User: A glutamate follows a pair of lysines in a highly charged loop of my target, an archaeal PRC-barrel domain-containing protein. What suits such a surface?

Target: MVKLILARQLAGRKLITNDGEEIGRLVDILINEKNGKLETLVVEPNPDNLTMRKMKKEEGLVYIPYTAILAASDYVIVDKKSFM

Starting antibody Fv: VH: EVQLQESGPSLVKPSQTLSLTCSVTGDSDSNDEWSWIRKFPGNKLEYMGYINDEDNTYYHPSLKSRISITRDTSKNQYYLQLNSVTTEDTATYYCASNSNFVWGAGTTVTVSS VL: DIVLTQSPATLSVTPGDSVSLSCRASQSVSIRLHWYQQKSHESPRLLIKYASQSVSGIPSRFSGSGSGTDFTLSINSVETEDFGMYFCQQRRNHQSTFGGGTKLEIK

Reply: Mutants can suggest an answer, though all structures and binding effects here are computed and untested by experiment. That residue is Glu58, numbering sequentially along each chain. Binder residues carry VH or VL; the rest are the target's. The reference, meaning the best design so far, begins as your Fv, which has no reliably modelled binding position.

User: Do VL I31M and K49E strengthen its hold? Neither original residue has dependable contacts yet.

Reply: No, predicted binding gets weaker. The placement remains uncertain, so contacts cannot explain why.

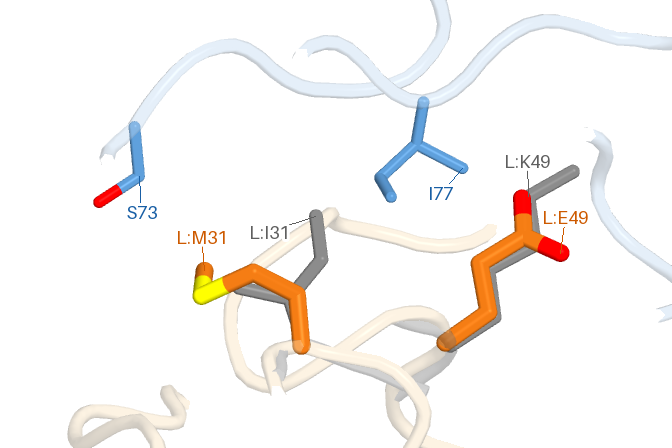
VL I31M and K49E are superposed near Ser73 and Ile77, with old side chains gray, new ones orange and target residues blue. Each close-up shows one of several predicted models, with close polar atoms joined by dashes; only those that persist from model to model count as bonds in the text.

User: Suppose VL S30L and I31L, also without known partners, were introduced. What would happen?

Reply: Binding would probably weaken. These CDR-L1 leucines leave the complex unresolved too, and the starting Fv stays the reference.

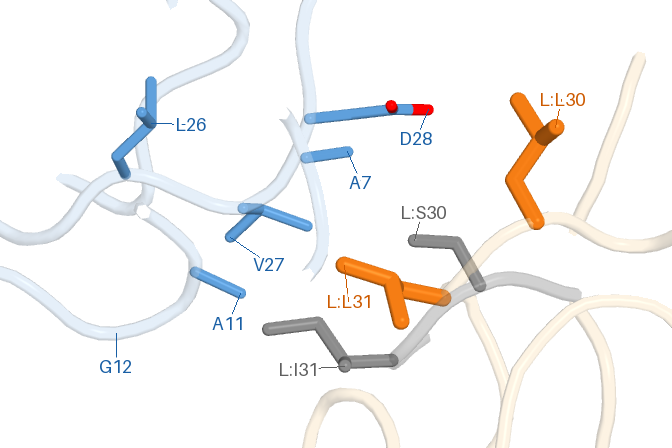
VL S30L and I31L appear with Leu26, Val27 and Asp28.

User: Are VL S30T and Q53R, again at positions without established contacts, a gain-of-affinity pair?

Reply: Yes, predicted affinity improves, and this becomes the reference. VL Thr30 grazes Val27 and Asp28. VL Arg53, in CDR-L2, forms a salt bridge with Glu44 and lies against Arg25 despite their like charges. That bridge plausibly anchors the Fv on the strands, though neither mutation is tested alone.

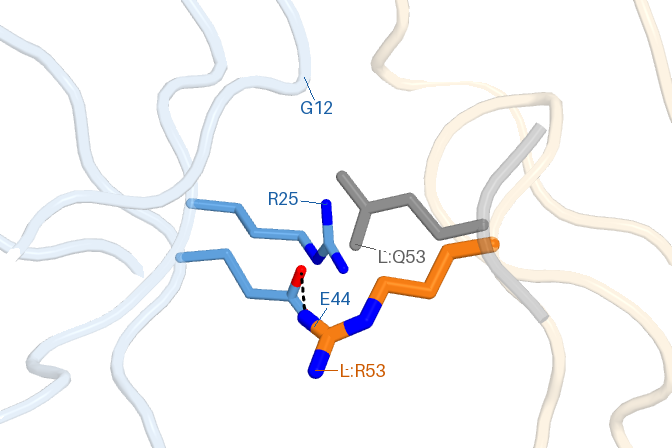
VL Q53R is shown with Gly12, Arg25 and Glu44.

User: Do VH D29N, E33D and E54D tighten binding? VH Asp29 pairs with Arg53, and VH Glu54 with Lys56. VH Glu33 touches Glu58 and hydrogen-bonds to the Glu59 backbone.

Reply: Yes, modelled binding strengthens, and all three carry forward. VH Asp33 nestles against Lys57 through Glu59 and bonds to the backbone of both Glu59 and Gly60, despite the nearby charge of Glu58. VH Asp54 keeps the Lys56 bridge, while VH Asn29 only skims Lys54. VH Tyr50 gains a hydrogen bond to Glu58. Shorter acids may let the loop sit closer.

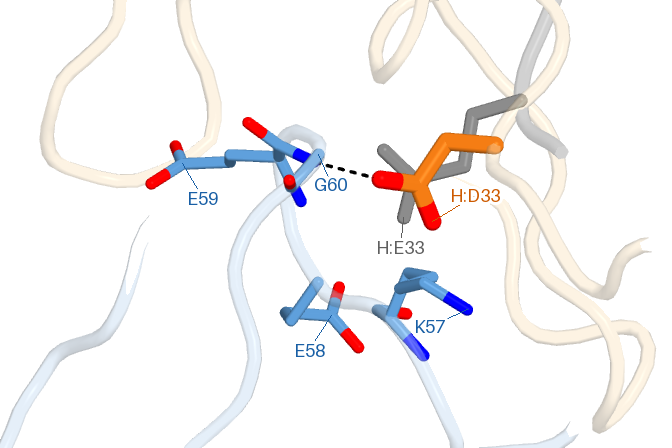
VH E33D is shown with Lys57, Glu58, Glu59 and Gly60.

User: Suppose we add VH Y50Q and S99N. VH Tyr50 bonds to Glu58 and rests against it and Glu59, while VH Ser99 touches Gly60.

Reply: Binding would probably weaken sharply, and the Fv no longer docks reliably. Glutamine lacks the ring's broad surface, and asparagine may fit poorly beside Gly60. Either could be responsible.

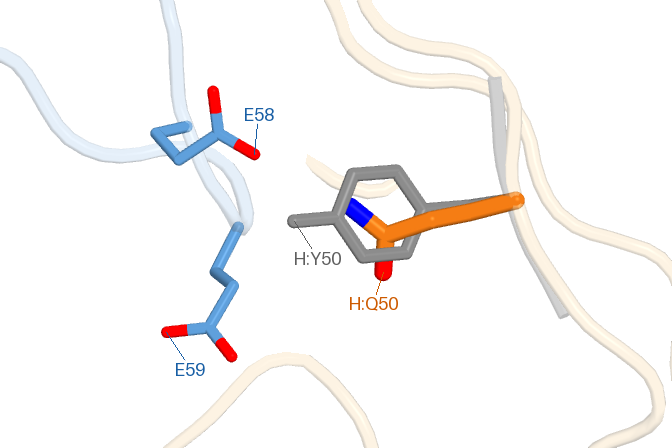
VH Y50Q is superposed beside Glu58 and Glu59.

User: Is VH S99N, at that Gly60 contact, an affinity gain when paired with VL Y50R? VL Tyr50 lies across Val27, Glu44 and Leu61.

Reply: No, predicted affinity falls steeply, with no dependable placement. Arginine could pair with Glu44 but probably covers valine and leucine poorly. VH S99N is common to this mutant and the previous one, which makes it suspect without isolating it.

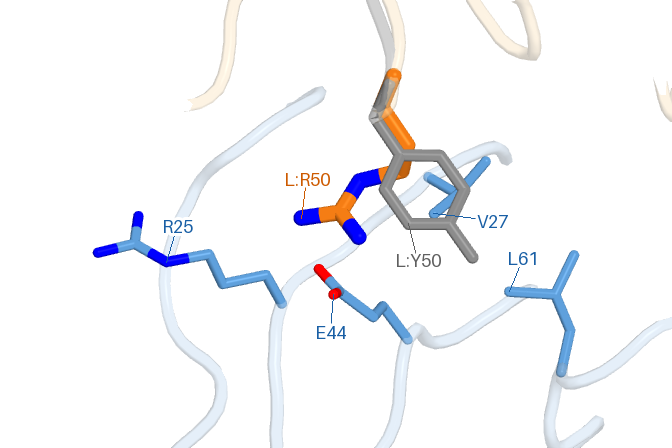
VL Y50R is superposed beside Arg25, Val27, Glu44 and Leu61.

User: Do VH N29Q and VL N93R strengthen the grip? VH Asn29 skims Lys54, and the VL Asn93 backbone bonds to Glu59.

Reply: No, computed binding gets weaker. VH Gln29 finds no lasting partner, VL Arg93 only brushes Glu59, and VL Arg32 loses a salt bridge to Glu59. Adding an opposite charge nearby apparently does not guarantee a useful pair.

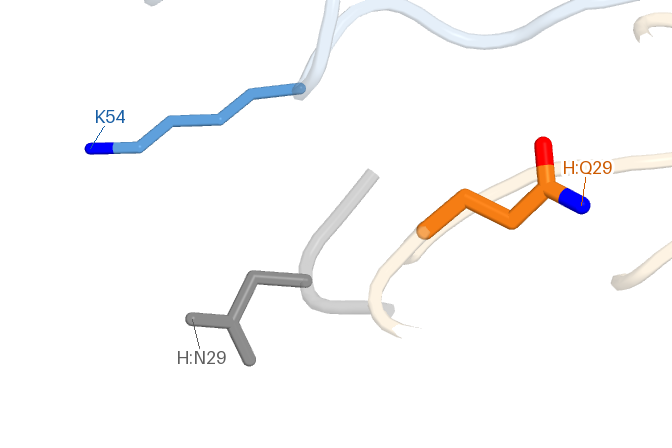
VH N29Q is shown with Lys54.

User: What would VL R53Y and N93W do? They replace the arginine between Arg25 and Glu44 and the asparagine whose backbone bonds to Glu59.

Reply: They would likely weaken binding greatly, leaving the docking uncertain. Tyrosine cannot form the Glu44 salt bridge, and tryptophan may crowd the loop.

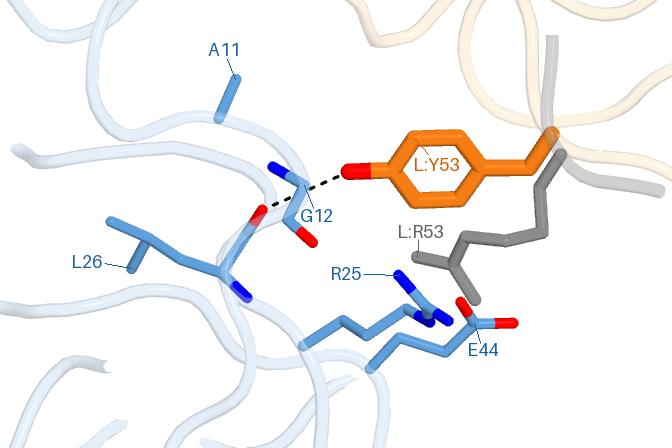
VL R53Y appears with Gly12, Arg25 and Glu44.

User: Are VH N31H and VL R91E gain-of-affinity mutations? VH Asn31 hydrogen-bonds with Arg53, Lys54 and Lys57, largely through backbone atoms. VL Arg91 grazes Glu59.

Reply: No, expected affinity drops sharply, and no trustworthy complex emerges. Histidine may be too bulky to follow the backbone, and the new glutamate could repel Glu59.

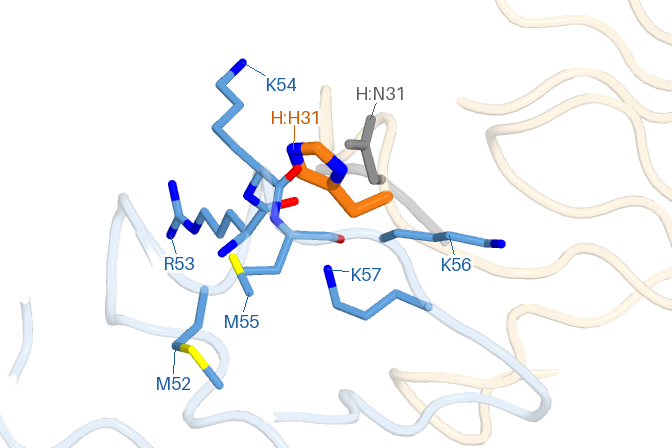
VH N31H is superposed beside the stretch from Met52 to Lys57.

User: Do VH D53S and S99T help it hold on? VH Asp53 has no persistent contact, and VH Ser99 touches Gly60.

Reply: Yes, predicted binding strengthens, giving a new reference. VH Ser53 lightly meets Lys56, and VH Thr99 brushes Pro45, Lys57 and Gly60. VH Asn29 and Asn31 gain hydrogen bonds to the Arg53 backbone, and the like-charge approach of VH Asp33 to Glu58 disappears. The new side chains touch little, so the benefit may come from better seating of CDR-H1.

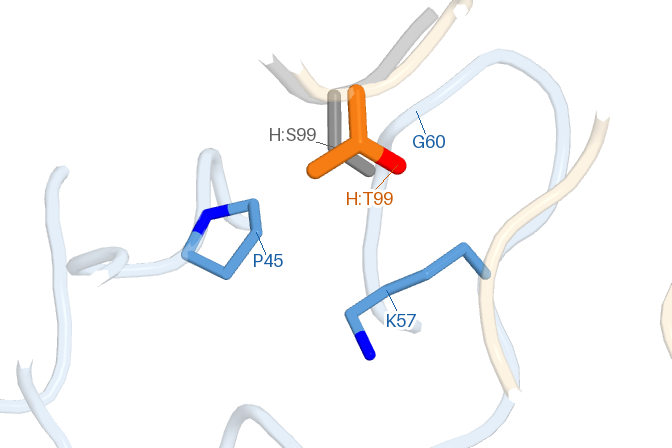
VH S99T is shown with Pro45, Lys57 and Gly60.

User: Suppose VH D27E, N52I and S53R go in. VH Asp27 pairs with Arg53, VH Asn52 touches Lys56 and bonds to Glu58, and VH Ser53 skims Lys56.

Reply: Binding would probably weaken. VH Glu27 loses the salt bridge, and VH Ile52 touches Glu58 but cannot hydrogen-bond to it. VH Arg53 lies along Lys56 and bonds to the Lys54 backbone, and VL Arg92 gains a bridge to Asp28, but these seem insufficient compensation.

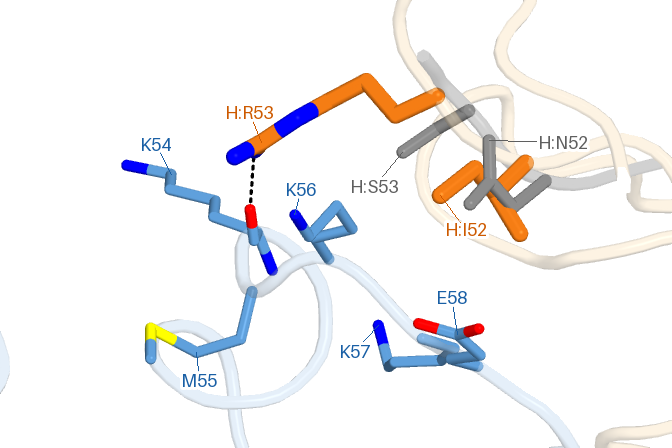
VH N52I and S53R are shown with Lys54 through Glu58.

User: Do VH N29P and S53V raise affinity? VH Asn29 bonds to the Arg53 backbone, and VH Ser53 is at the edge of Lys56.

Reply: No, modelled affinity falls greatly. VH Val53 rests against Lys56, but VH Pro29 merely grazes Arg53 and Lys57, and VH Asn31 also loses a bond to the Arg53 backbone. Proline cannot donate a hydrogen bond and may distort CDR-H1.

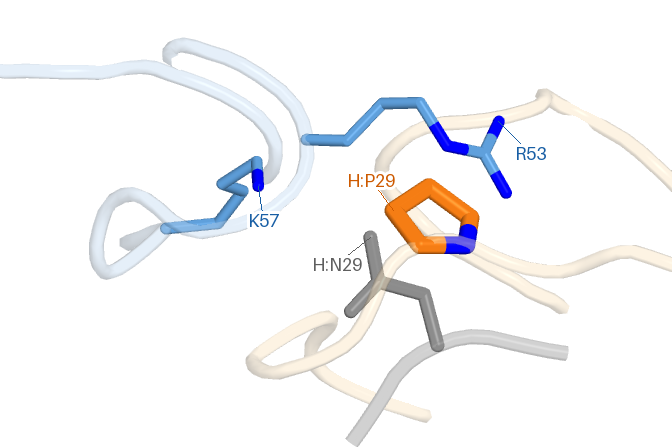
VH N29P is shown with Arg53 and Lys57.

User: Do VH D33S and Y50F strengthen binding? VH Asp33 lines Lys57 through Glu59 and bonds to the Glu59 and Gly60 backbone. VH Tyr50 bonds to Glu58 and touches Glu59.

Reply: No, predicted binding gets much weaker. VH Ser33 keeps only the Glu59 bond, VH Phe50 touches only Glu59, and VH Asp32 loses its Lys57 salt bridge. The carboxylate and the tyrosine hydroxyl probably help pin this loop, though their shares cannot be separated.

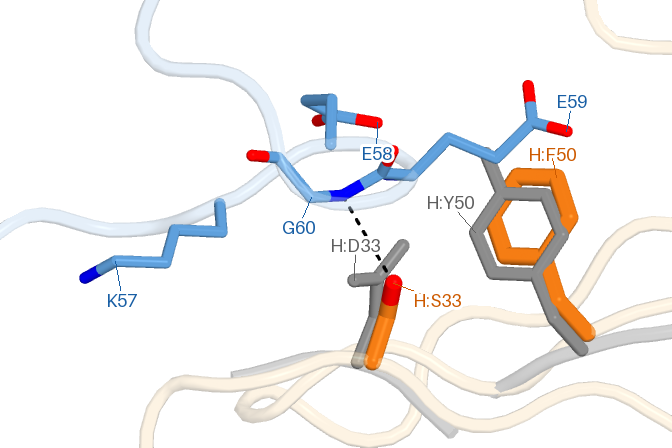
VH D33S and Y50F are shown with Lys57 through Gly60.

User: What if VH D33P replaces that same backbone-binding aspartate, alongside VL T30S, where threonine skims Asp28?

Reply: Binding would probably weaken. VH Pro33 sits against Lys57, Glu59 and Gly60 without hydrogen bonds, and VH Tyr50 and Asn52 lose contacts with Glu58. VL Ser30 remains peripheral. As with serine at VH 33, the aspartate's bonding seems hard to replace.

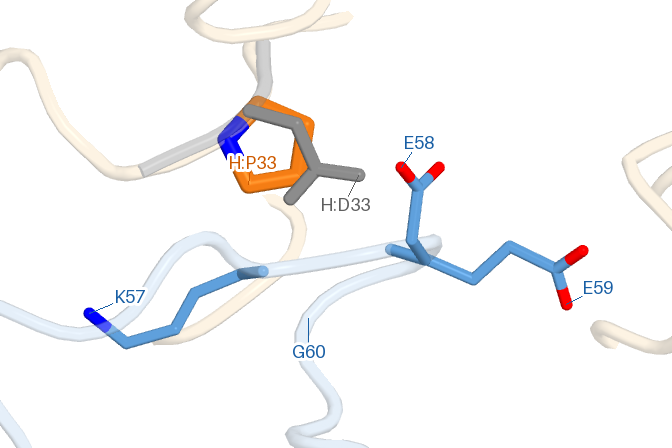
VH D33P is shown with Lys57 through Gly60.

User: Are VH N29I and VL R91A an affinity gain? The asparagine bonds to the Arg53 backbone, and the arginine grazes Glu59.

Reply: No, computed affinity is much lower. VL Ala91 still grazes Glu59, but VH Ile29 makes no lasting contact, and VH Asn31 loses contacts with Arg53 and Lys54. Together with the glutamine and proline mutants, this suggests VH 29 suits a short polar side chain.

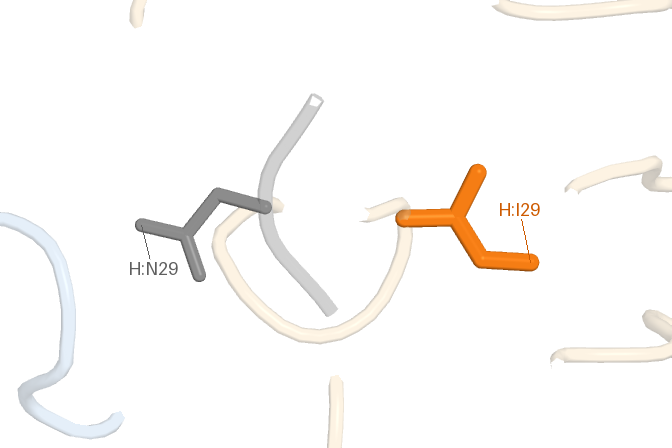
VH N29I is shown with the old and new binders superposed.

User: Do VL R32K and Y50H strengthen the hold? VL Arg32 pairs with Asp28, both old residues cover Val27 and Leu61, and VL Tyr50 also touches Glu44.

Reply: No, predicted binding gets far weaker, and the placement becomes unreliable. Lysine keeps the charge and histidine keeps a ring, but both offer less flat surface, which this hydrophobic patch may need.

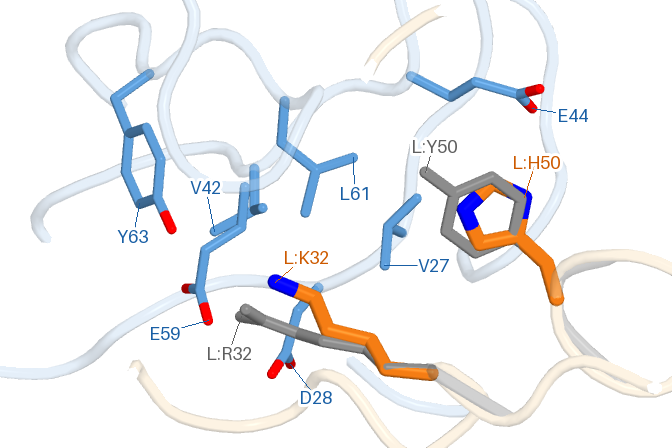
VL R32K and Y50H are superposed near Val27, Asp28, Glu44 and Leu61.

User: Which design is best overall?

Reply: The reference carrying VH D29N, E33D, D53S, E54D and S99T with VL S30T and Q53R. It is predicted to bind far better than the start, with a confidently modelled interface.

Final Fv: VH: EVQLQESGPSLVKPSQTLSLTCSVTGDSNSNDDWSWIRKFPGNKLEYMGYINSDDNTYYHPSLKSRISITRDTSKNQYYLQLNSVTTEDTATYYCASNTNFVWGAGTTVTVSS VL: DIVLTQSPATLSVTPGDSVSLSCRASQSVTIRLHWYQQKSHESPRLLIKYASRSVSGIPSRFSGSGSGTDFTLSINSVETEDFGMYFCQQRRNHQSTFGGGTKLEIK

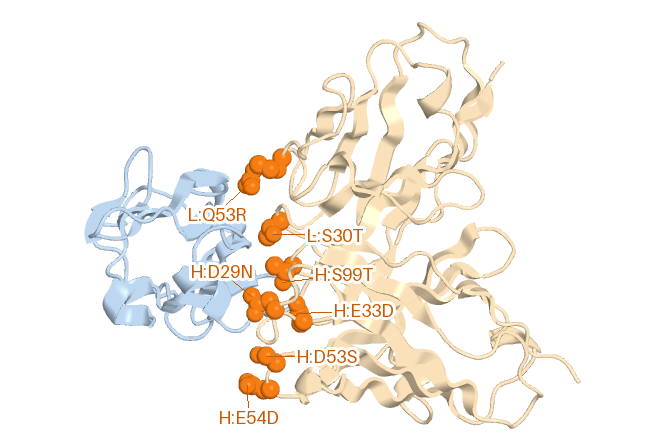
The final complex shows the target in pale blue, the binder in pale orange and the mutated side chains as orange spheres.

User: So what does this target want?

Reply: Along Arg53 through Gly60, the predictions favor short polar side chains: VH Asp27, Asp32 and Asp54 pairing with Arg53, Lys57 and Lys56, and VH Asn29, Asn31 and Asp33 bonding to the backbone. Glu58 suits hydrogen-bond donors, VH Tyr50 and Asn52. Small hydroxyl-bearing residues fit at VH 53 and 99.

On the strands, they favor VL Ile31, Arg32 and Tyr50 over the Val27 and Leu61 patch, with positive charges from VL Arg32 for Asp28 and VL Lys49 and Arg53 for Glu44.

Since every mutant combines mutations, these preferences are inferences. The predictions argue against replacing either chain's Tyr50, putting proline or bulkier residues in CDR-H1, and trading hydrogen bonds or salt bridges for hydrophobic bulk.